The target is Ribonuclease P protein component 2 from Pyrococcus furiosus: MSERPKTLPPTLRDKKRYIAFKVISENQFNKDEIKEAIWNACLRTLGELGTAKAKPWLIKFDETTQTGIIRCDRNHVYDVIFSLTLVSDINGNKAIIKVLGVSGTIKRLKRKFLSQFGWR

The starting design was a 68-residue minibinder: DRERRRKLEESVERFLIDYTNFTEELYYLEAKADPEDRRILEEFREILQEAARAKFRDFRRALEEVDQ

Computed backbone of the complex, before any changes:
């Protein structure tokens, strides 16, 4: 008997999208600060239900370049991006989040939007 | 239909990404401005955010109509 899949079928796994972003600020932030900022931005804009539907998740953040990757639900990319556009400070420090691009795979996202920052 | 939804999604995605580029420009202008000019730029940013909220609500409504 073949090995049972441990994850959802491919068509269900394709329900995700990836957002590349850069934080613009005079301050350098760590991954935990950015994770909280993204989550709070979505909560303020979308509410608890909207955030739960959008499923924003910080995949990776490079503290040196202040760039990173957010995963979210395919149908709520705009909700997440819009939430990010409303950020004006992080932990009391003036900051904005610039969206660099969106892709269906991390590999393509890195190649198109993050290679200039030394990703991979 | 699906093509109409996809084109609408692409348009809004492009708009939001362009808007983040603009907010970056505003950030640097605010950082360089004298205190009086900075206050004016901050007020302008708030006005733009309100306009962006209104446009985003229109987009969400348009998507809901296409999905129905």
């Amino acid at each position: 008997m073949s090995e049972r899949p441990k994850t959802l079928p491919p068509t269900l796994r394709d329900k995700k999208r990836y957002i590349a972003f850069k934080v613009i600020s005079e301050n350098q932030f760590n991954k935990d600060e950015i994770k909280e900022a993204i989550w709070n931005a979505c909560l303020r804009t979308l509410g608890e239900l909207g955030t739960a539907k959008a499923k924003p998740w910080l995949i990776k953040f490079d503290e040196t370049t202040q760039t990173g990757i957010i995963r979210c639900d395919r149908n709520h990319v705009y909700d997440v991006i819009f939430s990010l556009t409303l950020v004006s400070d992080i932990n009391g420090n003036k900051a904005i989040i610039k969206v660099l691009g969106v892709s269906g795979t991390i590999k393509r996202l890195k190649r198109k939007f993050l290679s200039q920052f030394g990703w991979r | 239909d699906r093509e109409r939804r996809r084109k609408l999604e692409e348009s809004v995605e492009r708009f939001l990404i362009d808007y983040t580029n603009f907010t970056e420009e505003l950030y640097y202008l605010e950082a360089k401005a004298d205190p009086e000019d900075r206050r004016i730029l901050e007020e302008f940013r708030e006005i733009l955010q309100e306009a962006a909220r209104a446009k985003f609500r229109d987009f969400r409504r348009a998507l809901e109509e296409v999905d129905q």

The site on the target combined a helical surface, bearing Tyr78, Asp79, Ile81, Phe82, Thr85 and Leu86, with the strand residues Ile24, Ile96, Lys98 and Val99. Loops contributed Ser25, Ser88 and Lys94, and the binder laid two helices across this area. Each trial was compared with the incumbent, the best design up to that point. However plausible they seem, all structures and binding effects described here were computed, not measured.

## Trial 1: Val12→Thr

Binder Val12, in the first helix, rested against target Tyr78. Swapping it for threonine left predicted binding essentially unchanged. Thr12 touched target Phe82 instead, suggesting that this position tolerated a more polar side chain of similar size. The swap was not kept.

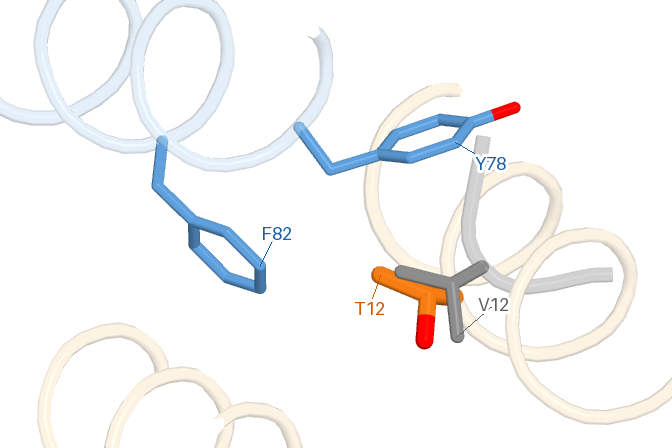
Val12→Thr, with the old side chain in gray, the new one in orange, and target Tyr78 and Phe82 in blue. Dashes in these pictures mark polar contacts in a single prediction; the discussion ignores those that don't recur across predictions.

## Trial 2: Tyr27→His

Binder Tyr27, later in the first helix, covered target Ile24, Ser25, Lys94 and Ile96 and hydrogen-bonded to the backbone of target Glu26. The histidine variant ranked worse. His27 reached only Lys94 and Ile96, and binder Glu30 lost its salt bridge to Lys94. The smaller, more polar ring probably covered this patch less well.

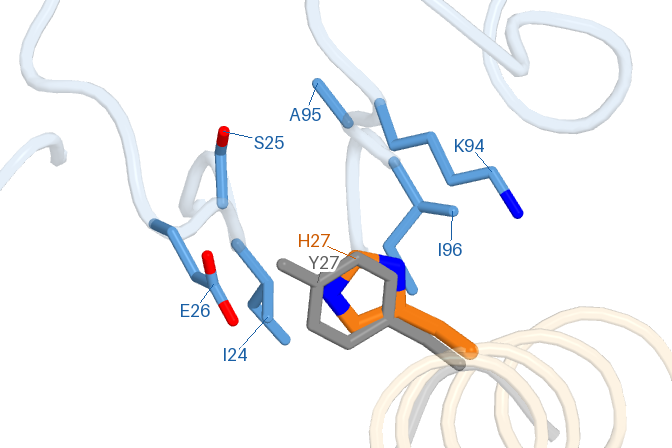
Tyr27→His beside target Ile24, Ser25, Glu26, Lys94 and Ile96.

## Trial 3: Glu3→Arg + Tyr27→Phe + Ile40→Arg

Of these binder residues, only Tyr27 consistently met the target, around Ile24 and Ile96. The combination came out about level with the incumbent. Neither arginine engaged the target, while Phe27 preserved the ring's contacts without the hydrogen bond to target Glu26. That bond seemed dispensable, although the accompanying swaps could have masked a cost.

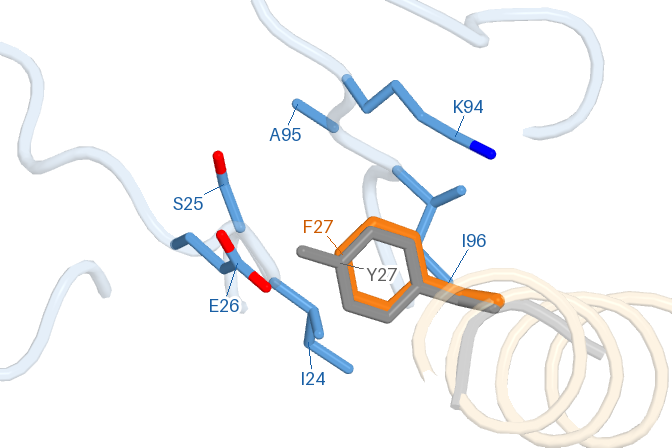
Tyr27→Phe near target Ile24, Ser25, Glu26, Lys94 and Ile96.

## Trial 4: Leu16→Ile

In the middle of the first helix, binder Leu16 nestled among target Tyr78, Ile81 and Phe82. Predicted binding was reduced with isoleucine. Ile16 still met Tyr78 and Ile81 but missed Phe82. Because these hydrophobic side chains are isomers, shape was the likely cause: isoleucine branches closer to the backbone and fills the space differently.

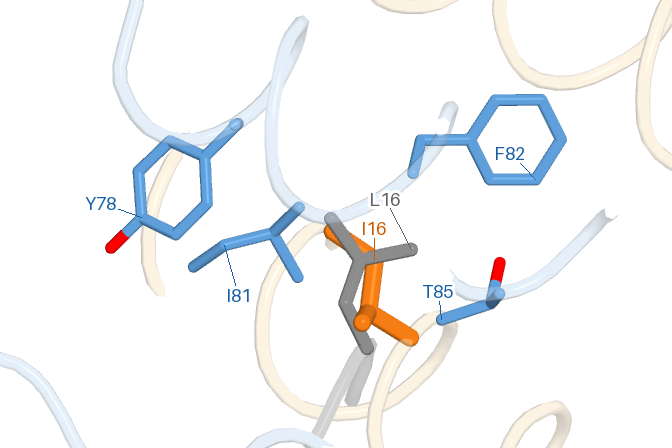
Leu16→Ile with target Tyr78, Ile81, Phe82 and Thr85.

## Trial 5: Glu9→Leu + Thr20→Tyr + Glu24→Met

Along the binder's first helix, Glu9 touched target Tyr78, while Thr20 met target Thr85, Lys98 and Val99 and hydrogen-bonded to the Val99 backbone. Binder Glu24 lay against target Ile24 and Ile96 and formed a salt bridge with Lys98. This variant came out far behind in the prediction.

Leu9 stayed on Tyr78, but Tyr20 lost the backbone bond and Met24 the salt bridge. Binder Leu16 also parted from target Tyr78 and Ile81. Lost polar pairing and crowding by the tyrosine may both have contributed, but no single swap could be blamed.

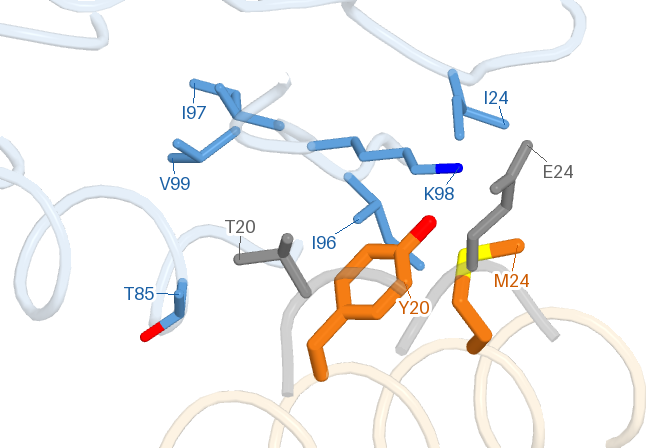
Thr20→Tyr + Glu24→Met among target Ile24, Thr85, Ile96, Lys98 and Val99.

## Trial 6: Tyr28→Trp + Glu30→Asp + Phe59→Val

Binder Tyr28 touched target Ile24, binder Glu30 paired with target Lys94, and binder Phe59 had no regular partner on the target. The result was a poorer predicted binder. Trp28 and Asp30 retained those partners, but the salt bridge from binder Arg60 to target Asp79 disappeared. Shrinking Phe59 may have unsettled the second helix, though the swaps' effects could not be separated.

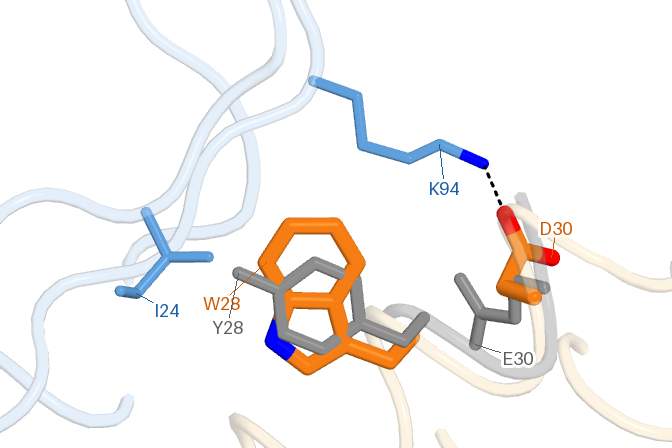
Tyr28→Trp + Glu30→Asp with target Ile24 and Lys94.

## Trial 7: Arg53→Glu

From the second helix, binder Arg53 stretched across target Phe82 and Leu86. With glutamate there, the design ranked worse. Glu53 touched only Phe82. Arginine's long hydrocarbon stem can lie along a nonpolar surface, and the shorter, negatively charged side chain probably suited this one less well.

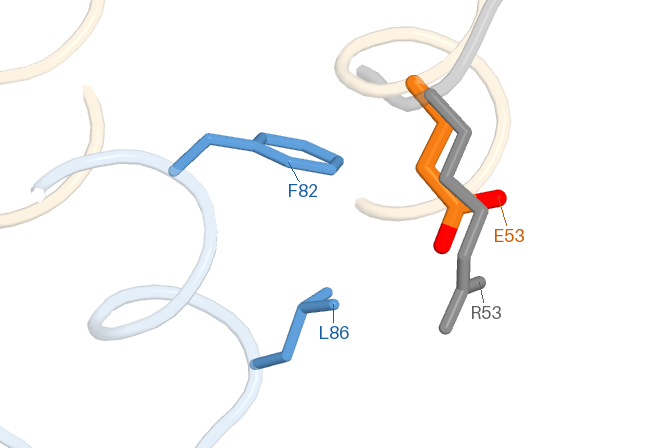
Arg53→Glu beside target Phe82 and Leu86.

## Trial 8: Leu29→Ala

Binder Leu29, late in the first helix, made no lasting contact with the target. Alanine probably reduced predicted binding. Ala29 likewise stayed out of the interface, although binder Tyr27 lost touch with target Ser25 and binder Arg53 with target Leu86. Direct contacts did not explain the result.

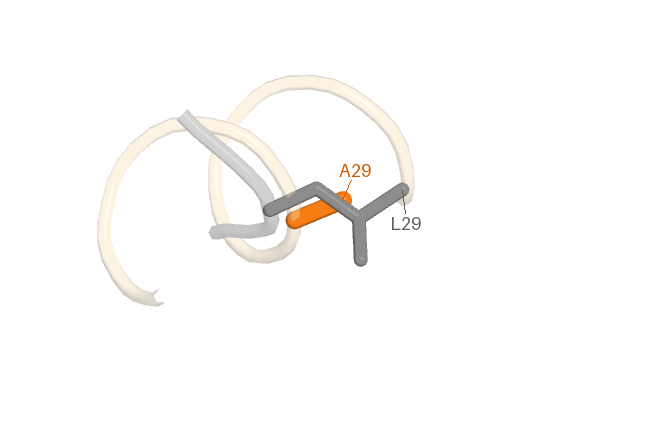
Leu29→Ala, with no target residue near enough to be drawn.

## Trial 9: Thr20→Ser

Binder Thr20 sat against target Thr85, Lys98 and Val99, hydrogen-bonded to the Val99 backbone. The serine variant came out ahead in the prediction and became the incumbent. Ser20 kept the hydrogen bond while shedding the nonpolar contacts, so added contact was not the explanation. Removing threonine's branch next to the backbone may have eased the local fit or favored the helix.

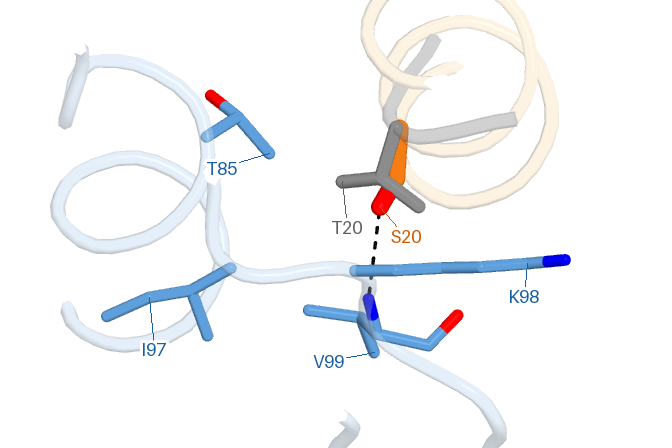
Thr20→Ser near target Thr85, Ile97, Lys98 and Val99.

## Trial 10: Arg60→Met

Late in the second helix, binder Arg60 formed a salt bridge with target Asp79. Methionine improved predicted binding, and the swap was carried forward with Ser20. Met60 lay against target Tyr78, as binder Leu63 now did, while binder Glu13 left that ring. Nonpolar cover for the tyrosine was apparently worth more than the charge pair, perhaps because surface salt bridges compete with water.

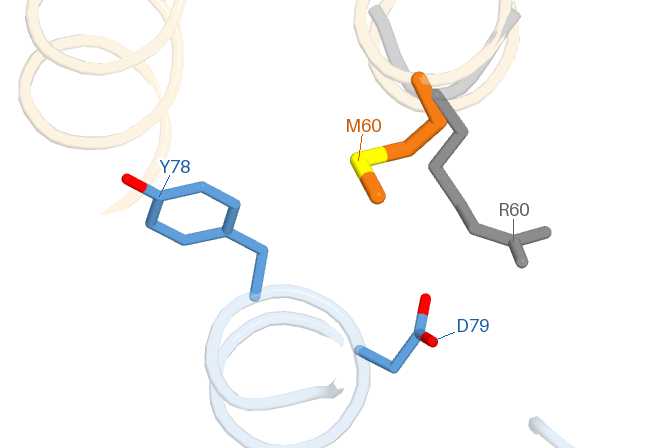
Arg60→Met with target Tyr78 and Asp79.

## Trial 11: Tyr27→Phe

Binder Tyr27 still spanned target Ile24, Ser25, Lys94 and Ile96 and bonded to the target's Glu26 backbone. Predicted binding was about the same with phenylalanine, so the incumbent stayed. Phe27 gave up the hydrogen bond but retained the ring contacts. Taken with the histidine result, this suggested that a broad hydrophobic ring mattered more than its hydroxyl.

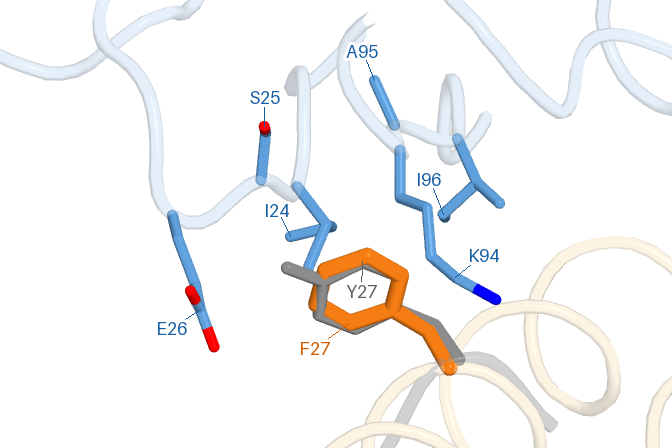
Tyr27→Phe alongside target Ile24, Ser25, Glu26, Lys94 and Ile96.

## Trial 12: Gln49→Glu

Binder Gln49, in the second helix, touched target Leu86 and hydrogen-bonded to its backbone. The glutamate variant ranked about level and was not adopted. Glu49 remained against Leu86 without the bond. Either that bond contributed little, or shifts elsewhere, such as binder Ala52 meeting target Phe82, made up for it.

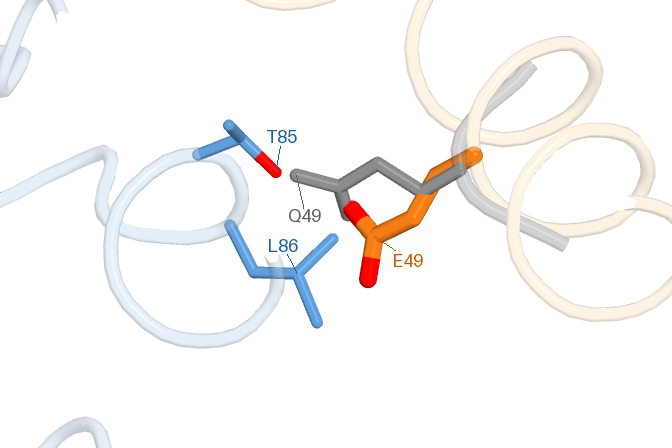
Gln49→Glu beside target Thr85 and Leu86.

## Trial 13: Val12→Thr + Ser20→Met + Tyr27→Phe

Binder Val12 touched target Tyr78, binder Ser20 bonded to the target's Val99 backbone, and binder Tyr27 covered the patch around target Ile24 and Ile96. Together the swaps gave a better predicted binder, and all three passed into the incumbent.

Thr12 stayed on Tyr78, Met20 exchanged the hydrogen bond for contact with target Lys98 and Val99, and Phe27 lost its bond to target Glu26 but added target Ala95. Methionine, like serine, lacks threonine's branch, and its flexible chain may have fitted along the strand more readily than a rigid tyrosine. The other two swaps had each been neutral alone, but Met20 was never tried by itself, so the gain belonged to the combination.

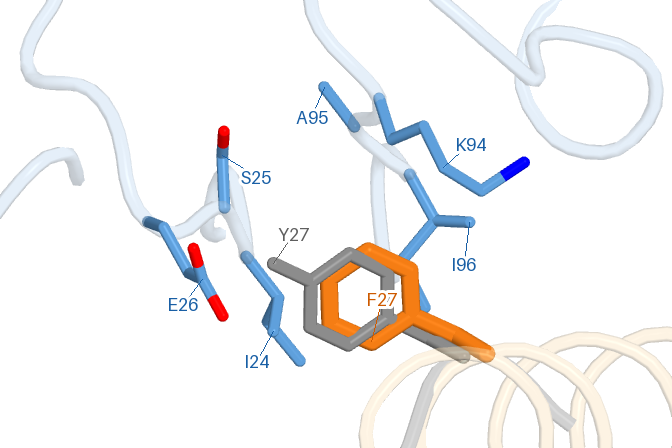
Tyr27→Phe with target Ile24, Ser25, Glu26, Lys94, Ala95 and Ile96.

## Trial 14: Phe56→His

Binder Phe56 projected from the second helix onto target Tyr78, Asp79 and Phe82. The histidine variant came out behind in the prediction. His56 hydrogen-bonded to Asp79 and still touched Phe82, but no longer reached Tyr78. The new polar bond apparently did not repay the loss of a hydrophobic ring against both aromatic residues.

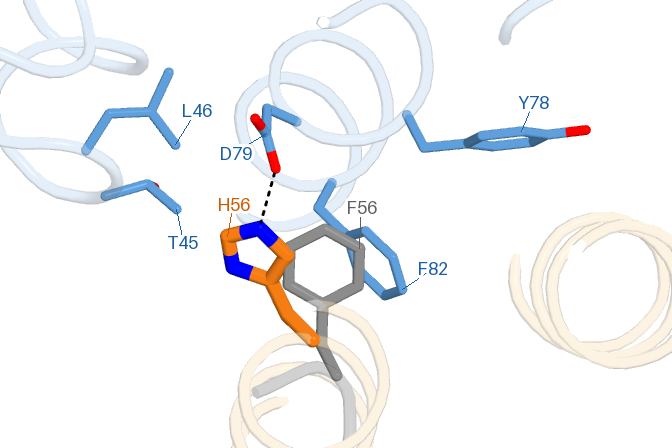
Phe56→His among target Thr45, Leu46, Tyr78, Asp79 and Phe82.

## Trial 15: Thr23→His + Phe56→Tyr + Met60→Ile

Binder Thr23, in the first helix, met target Thr85. Binder Phe56 and Met60 both leaned on target Tyr78, with Phe56 also reaching target Asp79 and Phe82. The combination ranked worse. His23 hydrogen-bonded to the backbone of target Thr85 and Val87, and Tyr56 bonded to Tyr78 and Asp79, while Ile60 fell out of contact. The cost of burying polar groups and losing Met60 may have outweighed the added bonds, though each swap's share was unknown.

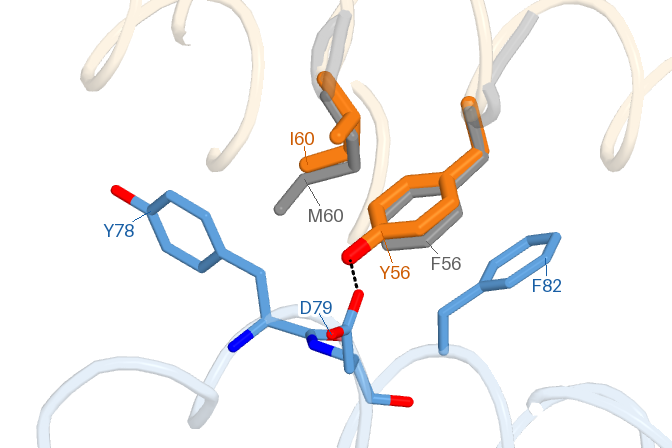
Phe56→Tyr + Met60→Ile near target Tyr78, Asp79 and Phe82.

## Trial 16: Glu30→Ile + Arg45→Tyr + Glu50→Arg

Binder Glu30 paired with target Lys94. In the binder's second helix, Arg45 hydrogen-bonded to target Ser88 close to that similarly charged lysine, and Glu50 lay outside the interface. Predicted binding was reduced. Ile30 and Arg50 found no target partner, and Tyr45 touched Ser88 without bonding to it. Losing these polar links may have cost more than relieving the repulsion gained, but the cause was not isolated.

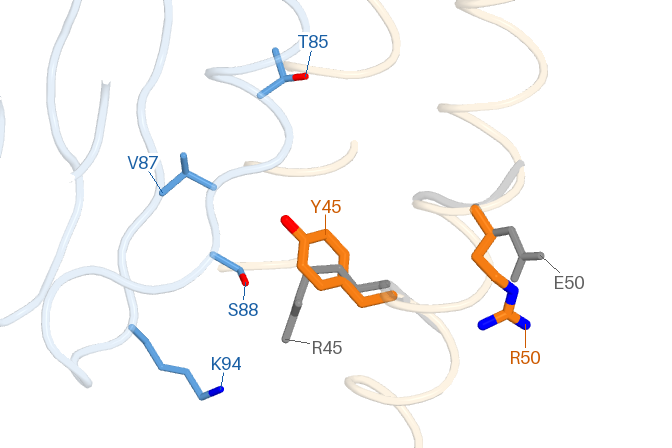
Arg45→Tyr + Glu50→Arg with target Thr85, Val87, Ser88 and Lys94.

## Trial 17: Glu30→Tyr

Binder Glu30, the salt-bridge partner of target Lys94, was here changed alone. Predicted binding held roughly steady, and the incumbent remained. Tyr30 lay against the lysine, so contact with its ring plausibly replaced the charge pair. A negative charge at this position did not appear essential.

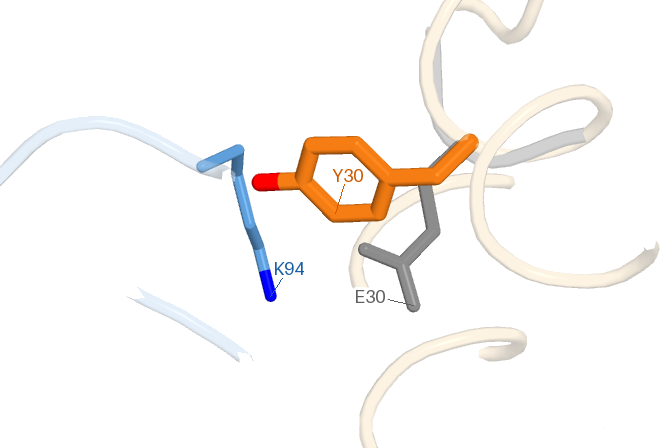
Glu30→Tyr beside target Lys94.

## The final design

The best design was the one from trial 13: DRERRRKLEESTERFLIDYMNFTEELFYLEAKADPEDRRILEEFREILQEAARAKFRDFMRALEEVDQ

Relative to the start, it carried Val12→Thr + Thr20→Met + Tyr27→Phe + Arg60→Met, with position 20 having passed through serine. It ranked far better than the starting design, and its interface was predicted with confidence.

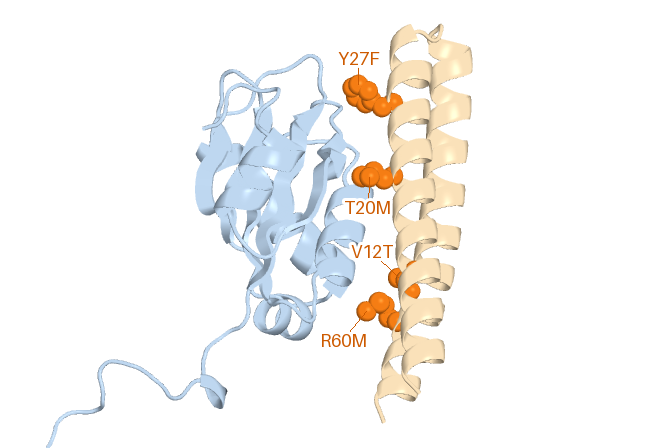
The whole final complex, with the target in pale blue, the binder in pale orange, and side chains that differ from the start as orange spheres.

## What the target wants

The predictions favor hydrophobic cover for target Tyr78 and Phe82, supplied by leucine at binder position 16, phenylalanine at 56 and methionine at 60. They also prefer arginine to glutamate at binder position 53, where it reaches target Phe82 and Leu86. Over target Ile24 and Ile96, either phenylalanine or tyrosine serves at binder position 27.

Beside target Val99, the predictions favor an unbranched residue at binder position 20: serine, or methionine in company with Thr12 and Phe27. Binder Glu24 retained its salt bridge to target Lys98 in the final design, although its value was never tested alone. Binder positions 12, 30 and 49 appear more tolerant.

The predictions argue against isoleucine at binder position 16, histidine at 27 or 56, and the combination of Leu9, Tyr20 and Met24. They probably also disfavor trimming binder Leu29, despite its place outside the interface. Around target Tyr78 and Asp79 in particular, they favor well-fitted nonpolar contact over polar bonds gained at its expense.